# Mutating a nanobody against bacterial PhnB protein

Target sequence: MTDPHAYRSAVTPLLVVPDTDAALRFYAEALGAEELFRLTMPDGAVVHAQMLVHGALVMLADENRDHGNLAPTSLGGAPVLMQLTVPDVDAVVARAKASGAEELVPVGDRFYGERAGRIQDPFGHVWIVATVTEKLSTQEMQNRMDEMIAAVAAGDT

Starting nanobody sequence (both chains are numbered sequentially): QVQLVEYGGGSVQAGGYLRLSCVASGSTISKLDVGWYRQAPGKERELVASIFTDGSTYYADSVKGRFTISRDNAKNTVYLQMNSLKPEDTAVYYCAATLDALLPFAYWGQGTQVTVSS

This is the structural model for those sequences.
């Protein structure tokens, strides 16, 4: 029997941004995000929003300095990195870059069985975007890392 | 065992150029992602440019169009060509390498001083 709550997570990220309306537009264009709903004040200010990013729930809210809710651009860094697992990392990253994201680490094949890269969005949030290419055990990952370390060391000795 | 040594630092007038070299020993530089970092007095160390194992590159906004990173695998060396130098480029420049740029592992050189006078 399929649990109707199978998509609820015990932990749901809330991304703090300078302008939730602008962020919703960016994430829709860049990441194909689907807005679920937003709550607005009478003046039109968006005070809360939720979206699906490749089927995962992500919340958005504006910066609130009085409560210490700061966007990465106000902090000078992102204390949390978001992992986004997708069917085609190359297409997702290309689309995000065309929409204004900066590629910090290029997409490439990683020893732990993913094709992955790292991007930063205009609000300063950092996304590790990945496609699973191999299902590896912990031991297999460790063996590959050990082999890479050995290959590097053997090159000049 | 793995060693990185920077060469090519020095003093130049603003508008000048320098080429830094990062020579690896005890390692094969082509199997590593390599970055150049710099640290001016009283400032945090910052990434300037990277060259990845697939040959792609990254440049900080402050140096785009002026600096070029490249690799010569036969010499086990990564270069940083620095053109149109400005006084704000004055810093100790460090070469660093990692097994994977998504991981924190890094091997660091001792640094080389670059001084750009106005």
């Amino acid at each position: 029997m399929t649990d109707p709550h199978a998509y609820r997570s015990a932990v749901t990220p809330l991304l703090v941004v300078p302008d939730t309306d602008a962020a919703l537009r960016f994430y829709a264009e860049a990441l194909g995000a689907e807005e679920l709903f937003r709550l607005t004040m009478p003046d039109g200010a968006v005070v809360h929003a939720q979206m699906l990013v490749h089927g995962a729930l992500v919340m958005l809210a504006d910066e609130n300095r009085d409560h210490g809710n700061l966007a990465p651009t106000s902090l000078g860094g992102a204390p949390v990195l978001m992992q986004l697992t997708v069917p085609d990392v190359d297409a997702v990253v290309a689309r995000a870059k065309a929409s204004g994201a900066e590629e910090l680490v290029p997409v490439g094949d990683r020893f732990y069985g993913e094709r992955a890269g790292r991007i930063q969005d205009p609000f300063g949030h950092v996304w590790i975007v990945a496609t699973v290419t191999e299902k590896l055990s912990t031991q297999e990952m460790q063996n590959r890392m050990d082999e890479m370390i050995a290959a590097v060391a053997a090159g000049d000795t | 065992q793995v060693q990185l040594v920077e060469y090519g630092g020095g003093s130049v007038q603003a508008g000048g150029y320098l080429r830094l070299s990062c020579v690896a020993s005890g390692s094969t530089i082509s199997k590593l992602d390599v970055g150049w970092y710099r640290q001016a007095p009283g400032k945090e160390r910052e990434l300037v440019a990277s060259i990845f194992t697939d040959g792609s590159t990254y440049y900080a906004d402050s140096v785009k169009g002026r600096f070029t990173i490249s690799r010569d695998n036969a010499k086990n060396t990564v270069y940083l060509q620095m053109n149109s130098l400005k006084p704000e480029d004055t810093a100790v420049y460090y070469c660093a390498a990692t097994l994977d740029a998504l991981l924190p592992f890094a091997y660091w050189g001792q640094g080389t001083q670059v001084t750009v006078s106005s």

All structures and outcomes here come from computed predictions of the interface, not from measurements.

## p.Leu32Arg and p.Asp100Glu

What happens when the binder's Leu32, which rests on target Val152, becomes arginine and its Asp100, salt-bridged to target Arg110, becomes glutamate? Predicted affinity falls sharply, so the starting design remains the running best. No reliable pose emerges. A charge beside the nonpolar valine may be costly, but the two mutations cannot be separated.

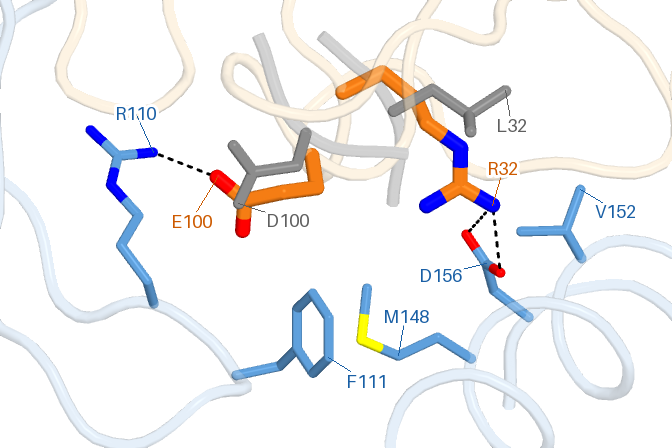
Binder mutations p.Leu32Arg and p.Asp100Glu (old side chains gray, new orange) with target Arg110, Phe111 and Val152 (blue). The close-ups each come from a single predicted structure, whose polar contacts are dashed; a bond that most other predictions lack is treated as absent in the text.

## p.Leu32Tyr and p.Tyr58Phe

Does tyrosine suit binder position 32, beside target Val152, while Tyr58, which grazes target Glu102, Glu103 and Leu104, loses its hydroxyl? This candidate is predicted to bind far worse and is dropped. Its placement is uncertain. Both replacements for Leu32 are larger, so crowding is possible, though neither is tested alone.

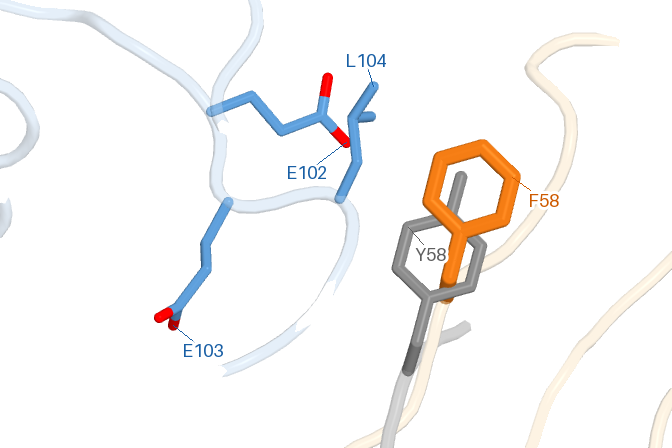
Mutation p.Tyr58Phe with target Glu102, Glu103 and Leu104.

## p.Tyr58Asp

How does aspartate fare in place of the binder's Tyr58, at the edge of target Glu102, Glu103 and Leu104? It is predicted to be very damaging and is discarded. There is no dependable pose, but the two glutamates would plausibly repel another negative charge.

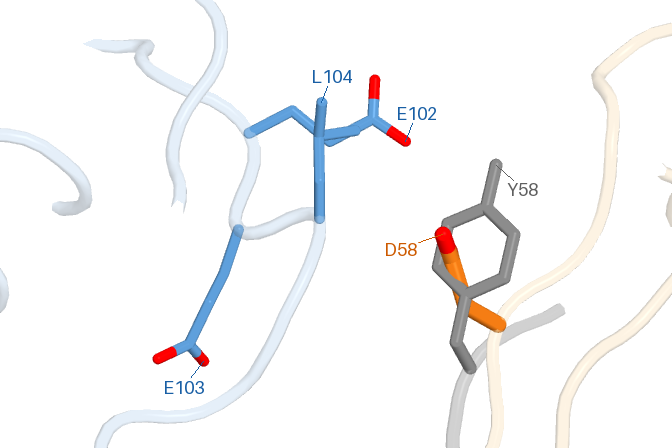
Mutation p.Tyr58Asp with target Glu102, Glu103 and Leu104.

## p.Phe52Met and p.Leu99Met

Can methionines replace the binder's Phe52, lying on target Val105 and Pro106, and Leu99, lying on target Met148, Ile149 and Val152? The pair is predicted to weaken binding and is set aside. The model finds no convincing arrangement. Methionine is nonpolar too, so shape may matter at one or both sites.

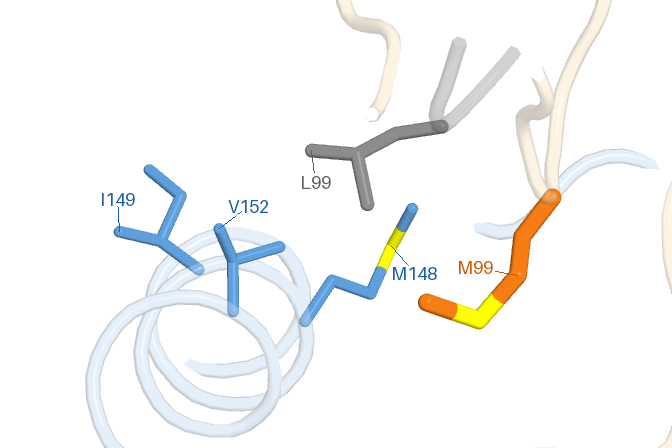
Mutation p.Leu99Met with target Met148, Ile149 and Val152.

## p.Ser56Asp and p.Phe105Leu

What if the binder's Ser56, brushing target Pro106, becomes aspartate and its Phe105, with no lasting target contact, becomes leucine? Predicted affinity falls, and the running best stands. The pose is unresolved, and such sparse original contacts do not explain the loss.

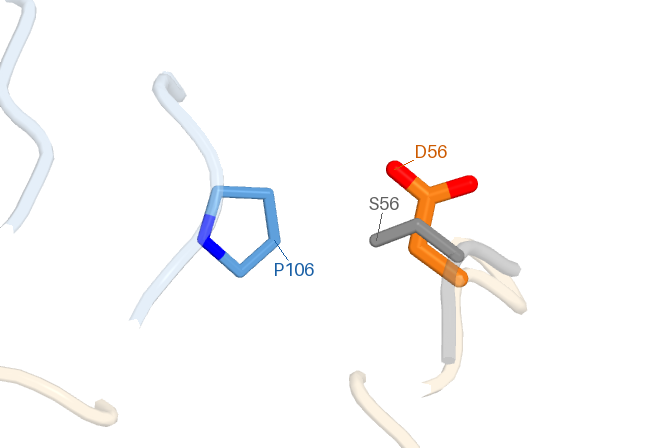
Mutation p.Ser56Asp with target Pro106.

## p.Ser27His

What does histidine do in place of Ser27, a binder CDR1 residue that skims target Val152, Gly155 and Asp156? The candidate is predicted to bind worse and goes no further. No trustworthy pose is found; perhaps the ring is too bulky for this spot.

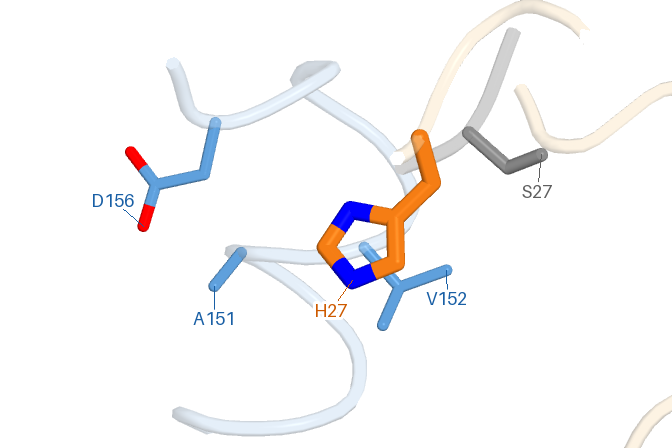
Mutation p.Ser27His with target Ala151, Val152 and Asp156.

## p.Tyr58Asn and p.Ala101Gly

What follows when the binder's Tyr58, lightly touching target Glu102 to Leu104, becomes asparagine and its Ala101, set against target Val105, becomes glycine? The pair is predicted to be tolerated, with essentially no change, and is not adopted. Asn58 contacts target Leu104 and hydrogen-bonds to its backbone, while Gly101 only grazes target Val105 and Arg110. A gain and a loss may cancel.

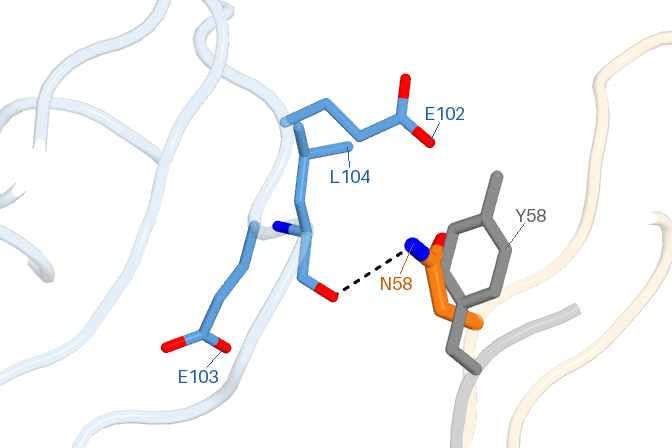
Mutation p.Tyr58Asn with target Glu102, Glu103 and Leu104.

## p.Thr28Val

The binder's Thr28 shares a backbone hydrogen bond with target Val152, so what does swapping its hydroxyl for a methyl do? Predicted affinity rises, and this candidate becomes the running best. Val28 keeps the bond and adds contact with target Gly155, while binder Ser27 settles against target Val152. A nonpolar side chain of similar shape probably fits this end of the target helix more snugly.

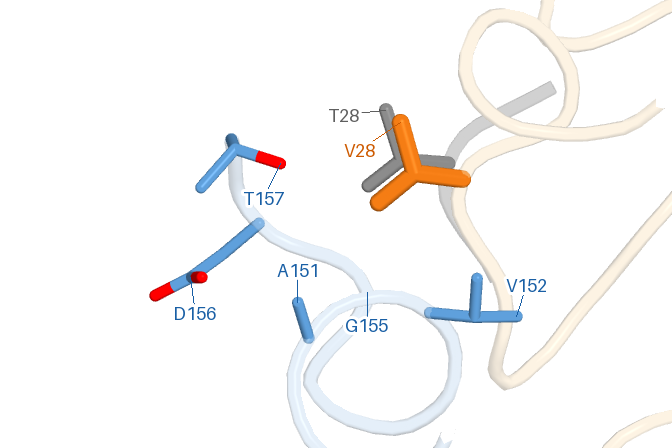
Mutation p.Thr28Val with target Val152, Gly155 and Asp156.

## p.Tyr58Thr and p.Leu103Met

How does the binder respond when Tyr58, now resting on target Leu104, becomes threonine and Leu103, against target Phe111, becomes methionine? These mutations are predicted to be damaging and are left behind. Met103 still meets the phenylalanine, but Thr58 hardly reaches target Glu103 and Leu104. That lost packing may contribute.

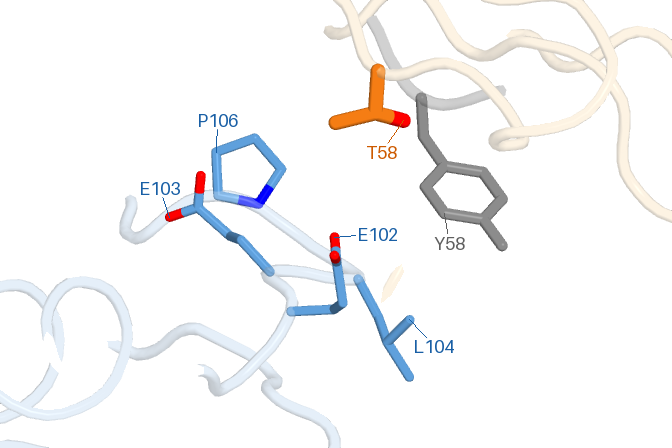
Mutation p.Tyr58Thr with target Glu102, Glu103, Leu104 and Pro106.

## p.Phe52Leu

Can leucine stand in for the binder's Phe52 on target Val105 and Pro106? The mutation is predicted to weaken binding greatly, so phenylalanine stays. No reliable pose remains. Together with the earlier methionine candidate, this suggests that the patch prefers a broad aromatic face, which stacks well against proline.

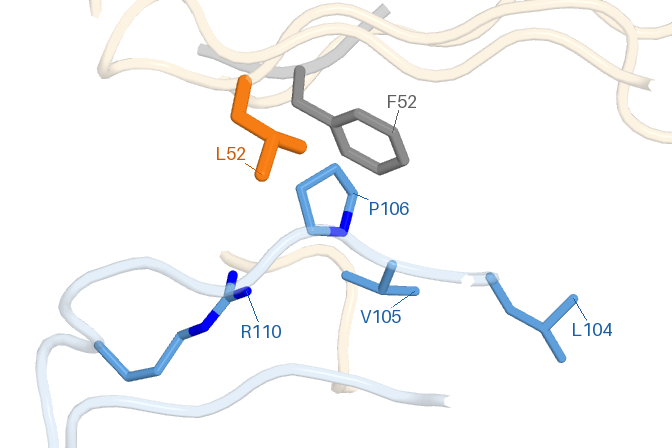
Mutation p.Phe52Leu with target Leu104, Val105, Pro106 and Arg110.

## p.Gly26Lys and p.Leu102Met

What if the binder's Gly26, now just brushing target Val152, Ala153 and Gly155, becomes lysine while its Leu102, nestled among target Val105, Arg110 and Ala116 to Arg118, becomes methionine? The combination is predicted to be advantageous and takes over as the running best.

Lys26 hydrogen-bonds to the backbone of target Ala153 and lies along target Gly155 and Asp156. Met102 contacts target Val105, Arg110, Gly117 and, newly, Ile128. Binder Val2 gains contact with target Val152 as binder Ser27 and Leu32 lose it, and Ser27 forms a backbone hydrogen bond with target Asp156. The longer reach of either new side chain could explain the gain.

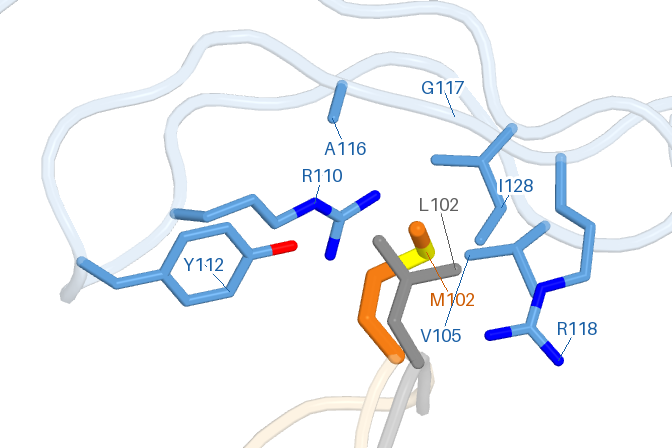
Mutation p.Leu102Met with target Val105, Arg110, Gly117, Arg118 and Ile128.

## p.Tyr107Arg

How much does it matter if the binder's Tyr107, in only glancing contact with target Val152, becomes arginine? Predicted affinity falls steeply, and the tyrosine is kept. Arg107 makes no persistent target contact, while binder Leu32 and Met102 pick up target Val152 and Ala116, respectively. These shifts do not account for so large a loss; the ring may help support CDR3.

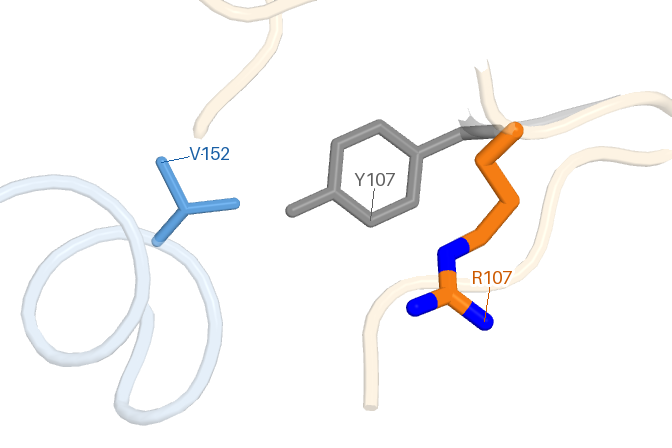
Mutation p.Tyr107Arg with target Val152.

## p.Tyr58Arg and p.Asp100Glu

What comes of arginine at binder position 58, where tyrosine leans on target Leu104, together with glutamate at 100, where aspartate pairs with target Arg110? This candidate is predicted to bind better and is the new running best.

Arg58 keeps the leucine contact and forms a salt bridge with target Glu102. That glutamate loses its bridge to binder Lys64, but also its unfavorable closeness to binder Asp61. Glu100 retains the bridge to target Arg110 and reaches target Phe111. Either mutation may help, and Glu100's presence here points to Arg32 as the likelier problem in the first candidate.

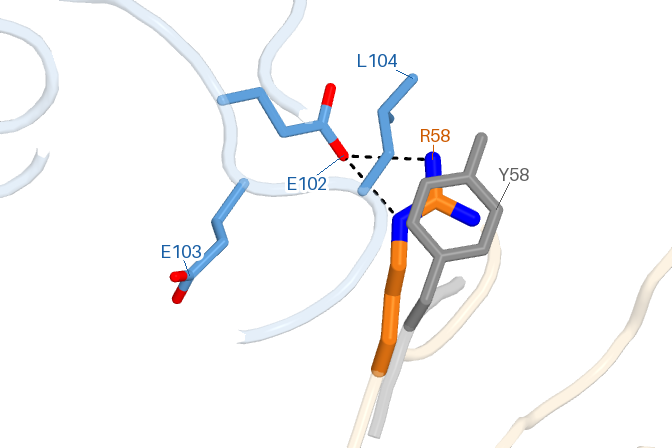
Mutation p.Tyr58Arg with target Glu102, Glu103 and Leu104.

## p.Arg58Ile and p.Leu103Trp

What happens if isoleucine replaces the binder's Arg58, which engages target Glu102 and Leu104, and tryptophan replaces its Leu103 on target Phe111? The pair is predicted to weaken binding severely and is dropped. Yet contacts spread: Ile58 touches target Glu103 through Pro106, and Trp103 touches target Phe111, Tyr112 and Met145. The salt bridge is gone, however, and binder Asp61 again sits near target Glu102. Extra packing may not offset poorer charge pairing, or tryptophan may be too large.

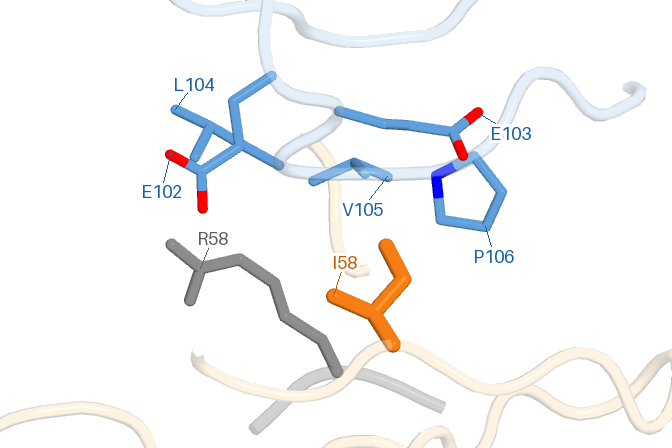
Mutation p.Arg58Ile with target Glu102 through Pro106.

## p.Lys26Met and p.Leu99Asp

What is the effect of methionine for the binder's Lys26, which contacts target Gly155 and the Ala153 backbone, plus aspartate for its Leu99 on target Met148, Ile149 and Val152? Predicted affinity falls a long way, leaving the running best in place. No credible pose is obtained. Burying a carboxylate against a nonpolar helix face is a likely cost, and losing lysine's amine may add to it.

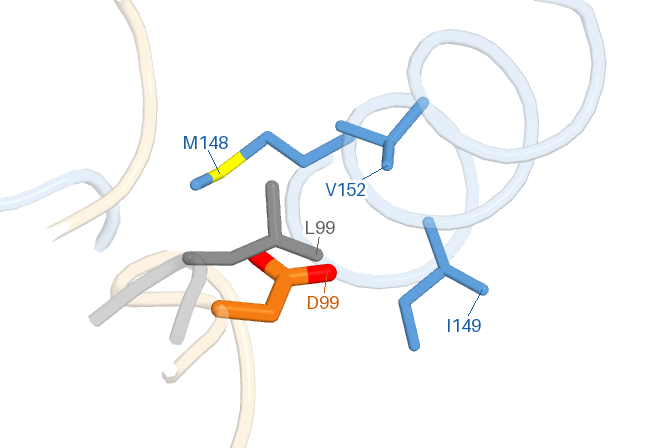
Mutation p.Leu99Asp with target Met148, Ile149 and Val152, the variant laid onto the earlier design's pose.

## p.Ser27Val and p.Leu103Ile

How do branched replacements fare for the binder's Ser27, now against target Asp156, and Leu103, against target Phe111? They are predicted to be highly damaging and are not retained. Ile103 keeps its partner, but CDR1 rearranges. Val27 takes up contact with target Val152 as binder Val28 loses its packing there, and binder Lys26 leaves target Ala153 and Gly155. Despite new backbone hydrogen bonds, the shifted loop may fit less well.

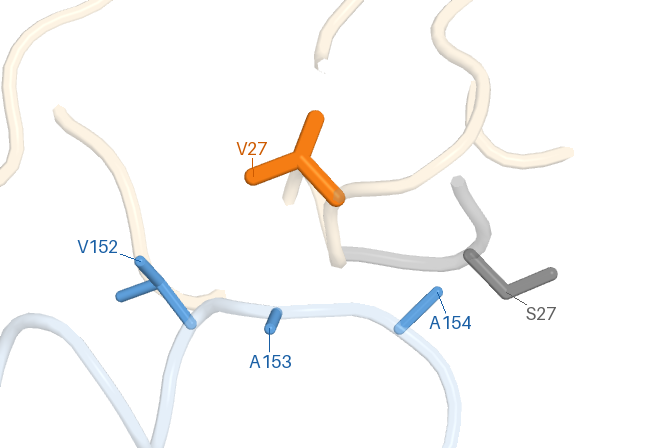
Mutation p.Ser27Val with target Val152, Ala153 and Ala154, the old binder laid onto the new pose.

## p.Arg58Lys and p.Leu99His

Can lysine take over from the binder's Arg58 at target Glu102 and Leu104, while histidine replaces its Leu99 at target Met148, Ile149 and Val152? The candidate is predicted to bind much worse and is discarded. Its pose is uncertain. Lysine preserves the charge, so a polar ring on the hydrophobic helix face seems the likelier cause, though this is not isolated.

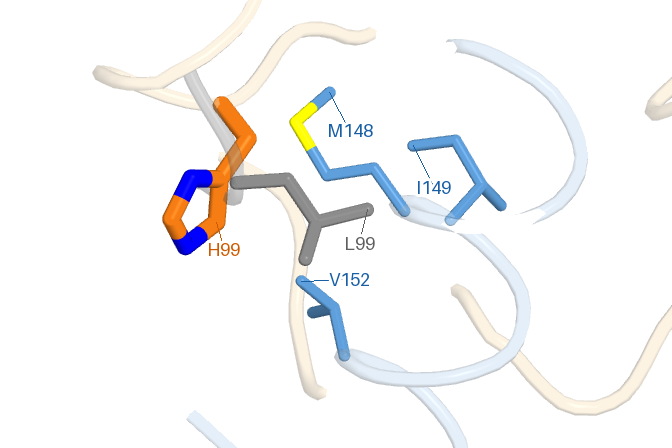
Mutation p.Leu99His with target Met148, Ile149 and Val152.

## p.Glu100Ala and p.Tyr107Gly

What results from trimming the binder's Glu100, which meets target Arg110 and Phe111, to alanine and its Tyr107, now lying on target Val152, to glycine? Predicted affinity falls heavily, and the running best holds. The model cannot place this binder with confidence. Removing the salt bridge, the ring or both could be responsible.

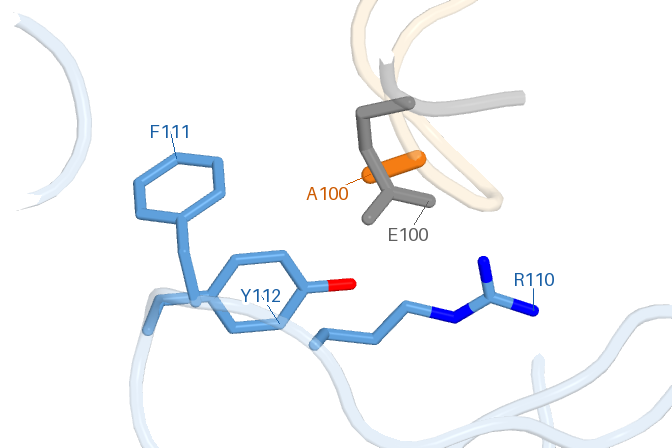
Mutation p.Glu100Ala with target Arg110, Phe111 and Tyr112.

## What this target wants from a binder

The best design overall carries p.Gly26Lys, p.Thr28Val, p.Tyr58Arg, p.Asp100Glu and p.Leu102Met. It is predicted to bind far better than the start, with moderate confidence in its modelled interface.

Final sequence: QVQLVEYGGGSVQAGGYLRLSCVASKSVISKLDVGWYRQAPGKERELVASIFTDGSTRYADSVKGRFTISRDNAKNTVYLQMNSLKPEDTAVYYCAATLEAMLPFAYWGQGTQVTVSS

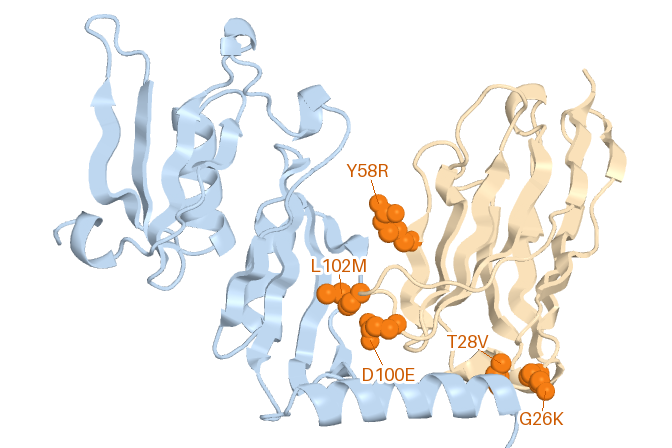
The final complex, with the target pale blue, the binder pale orange and side chains that differ from the start as orange spheres.

The predictions favor nonpolar cover for the target helix around Val152, supplied by binder Leu99, Val28, Val2 and Tyr107. Just beyond it, they favor binder Lys26 reaching the target backbone, with a small serine at 27.

Around target Val105, they favor an aromatic binder Phe52 and a flexible, nonpolar Met102, with Ala101 alongside and Leu103 on target Phe111. Complementary charges complete the interface: binder Arg58 for target Glu102, and an acidic residue at binder 100 for target Arg110. Of the retained mutations, only p.Thr28Val is tested alone.

On single-mutation evidence, the predictions argue against histidine at binder position 27, leucine at 52, aspartate at 58 and arginine at 107. Paired mutations also suggest avoiding polar residues at 99, larger ones at 32 and replacements for Leu103.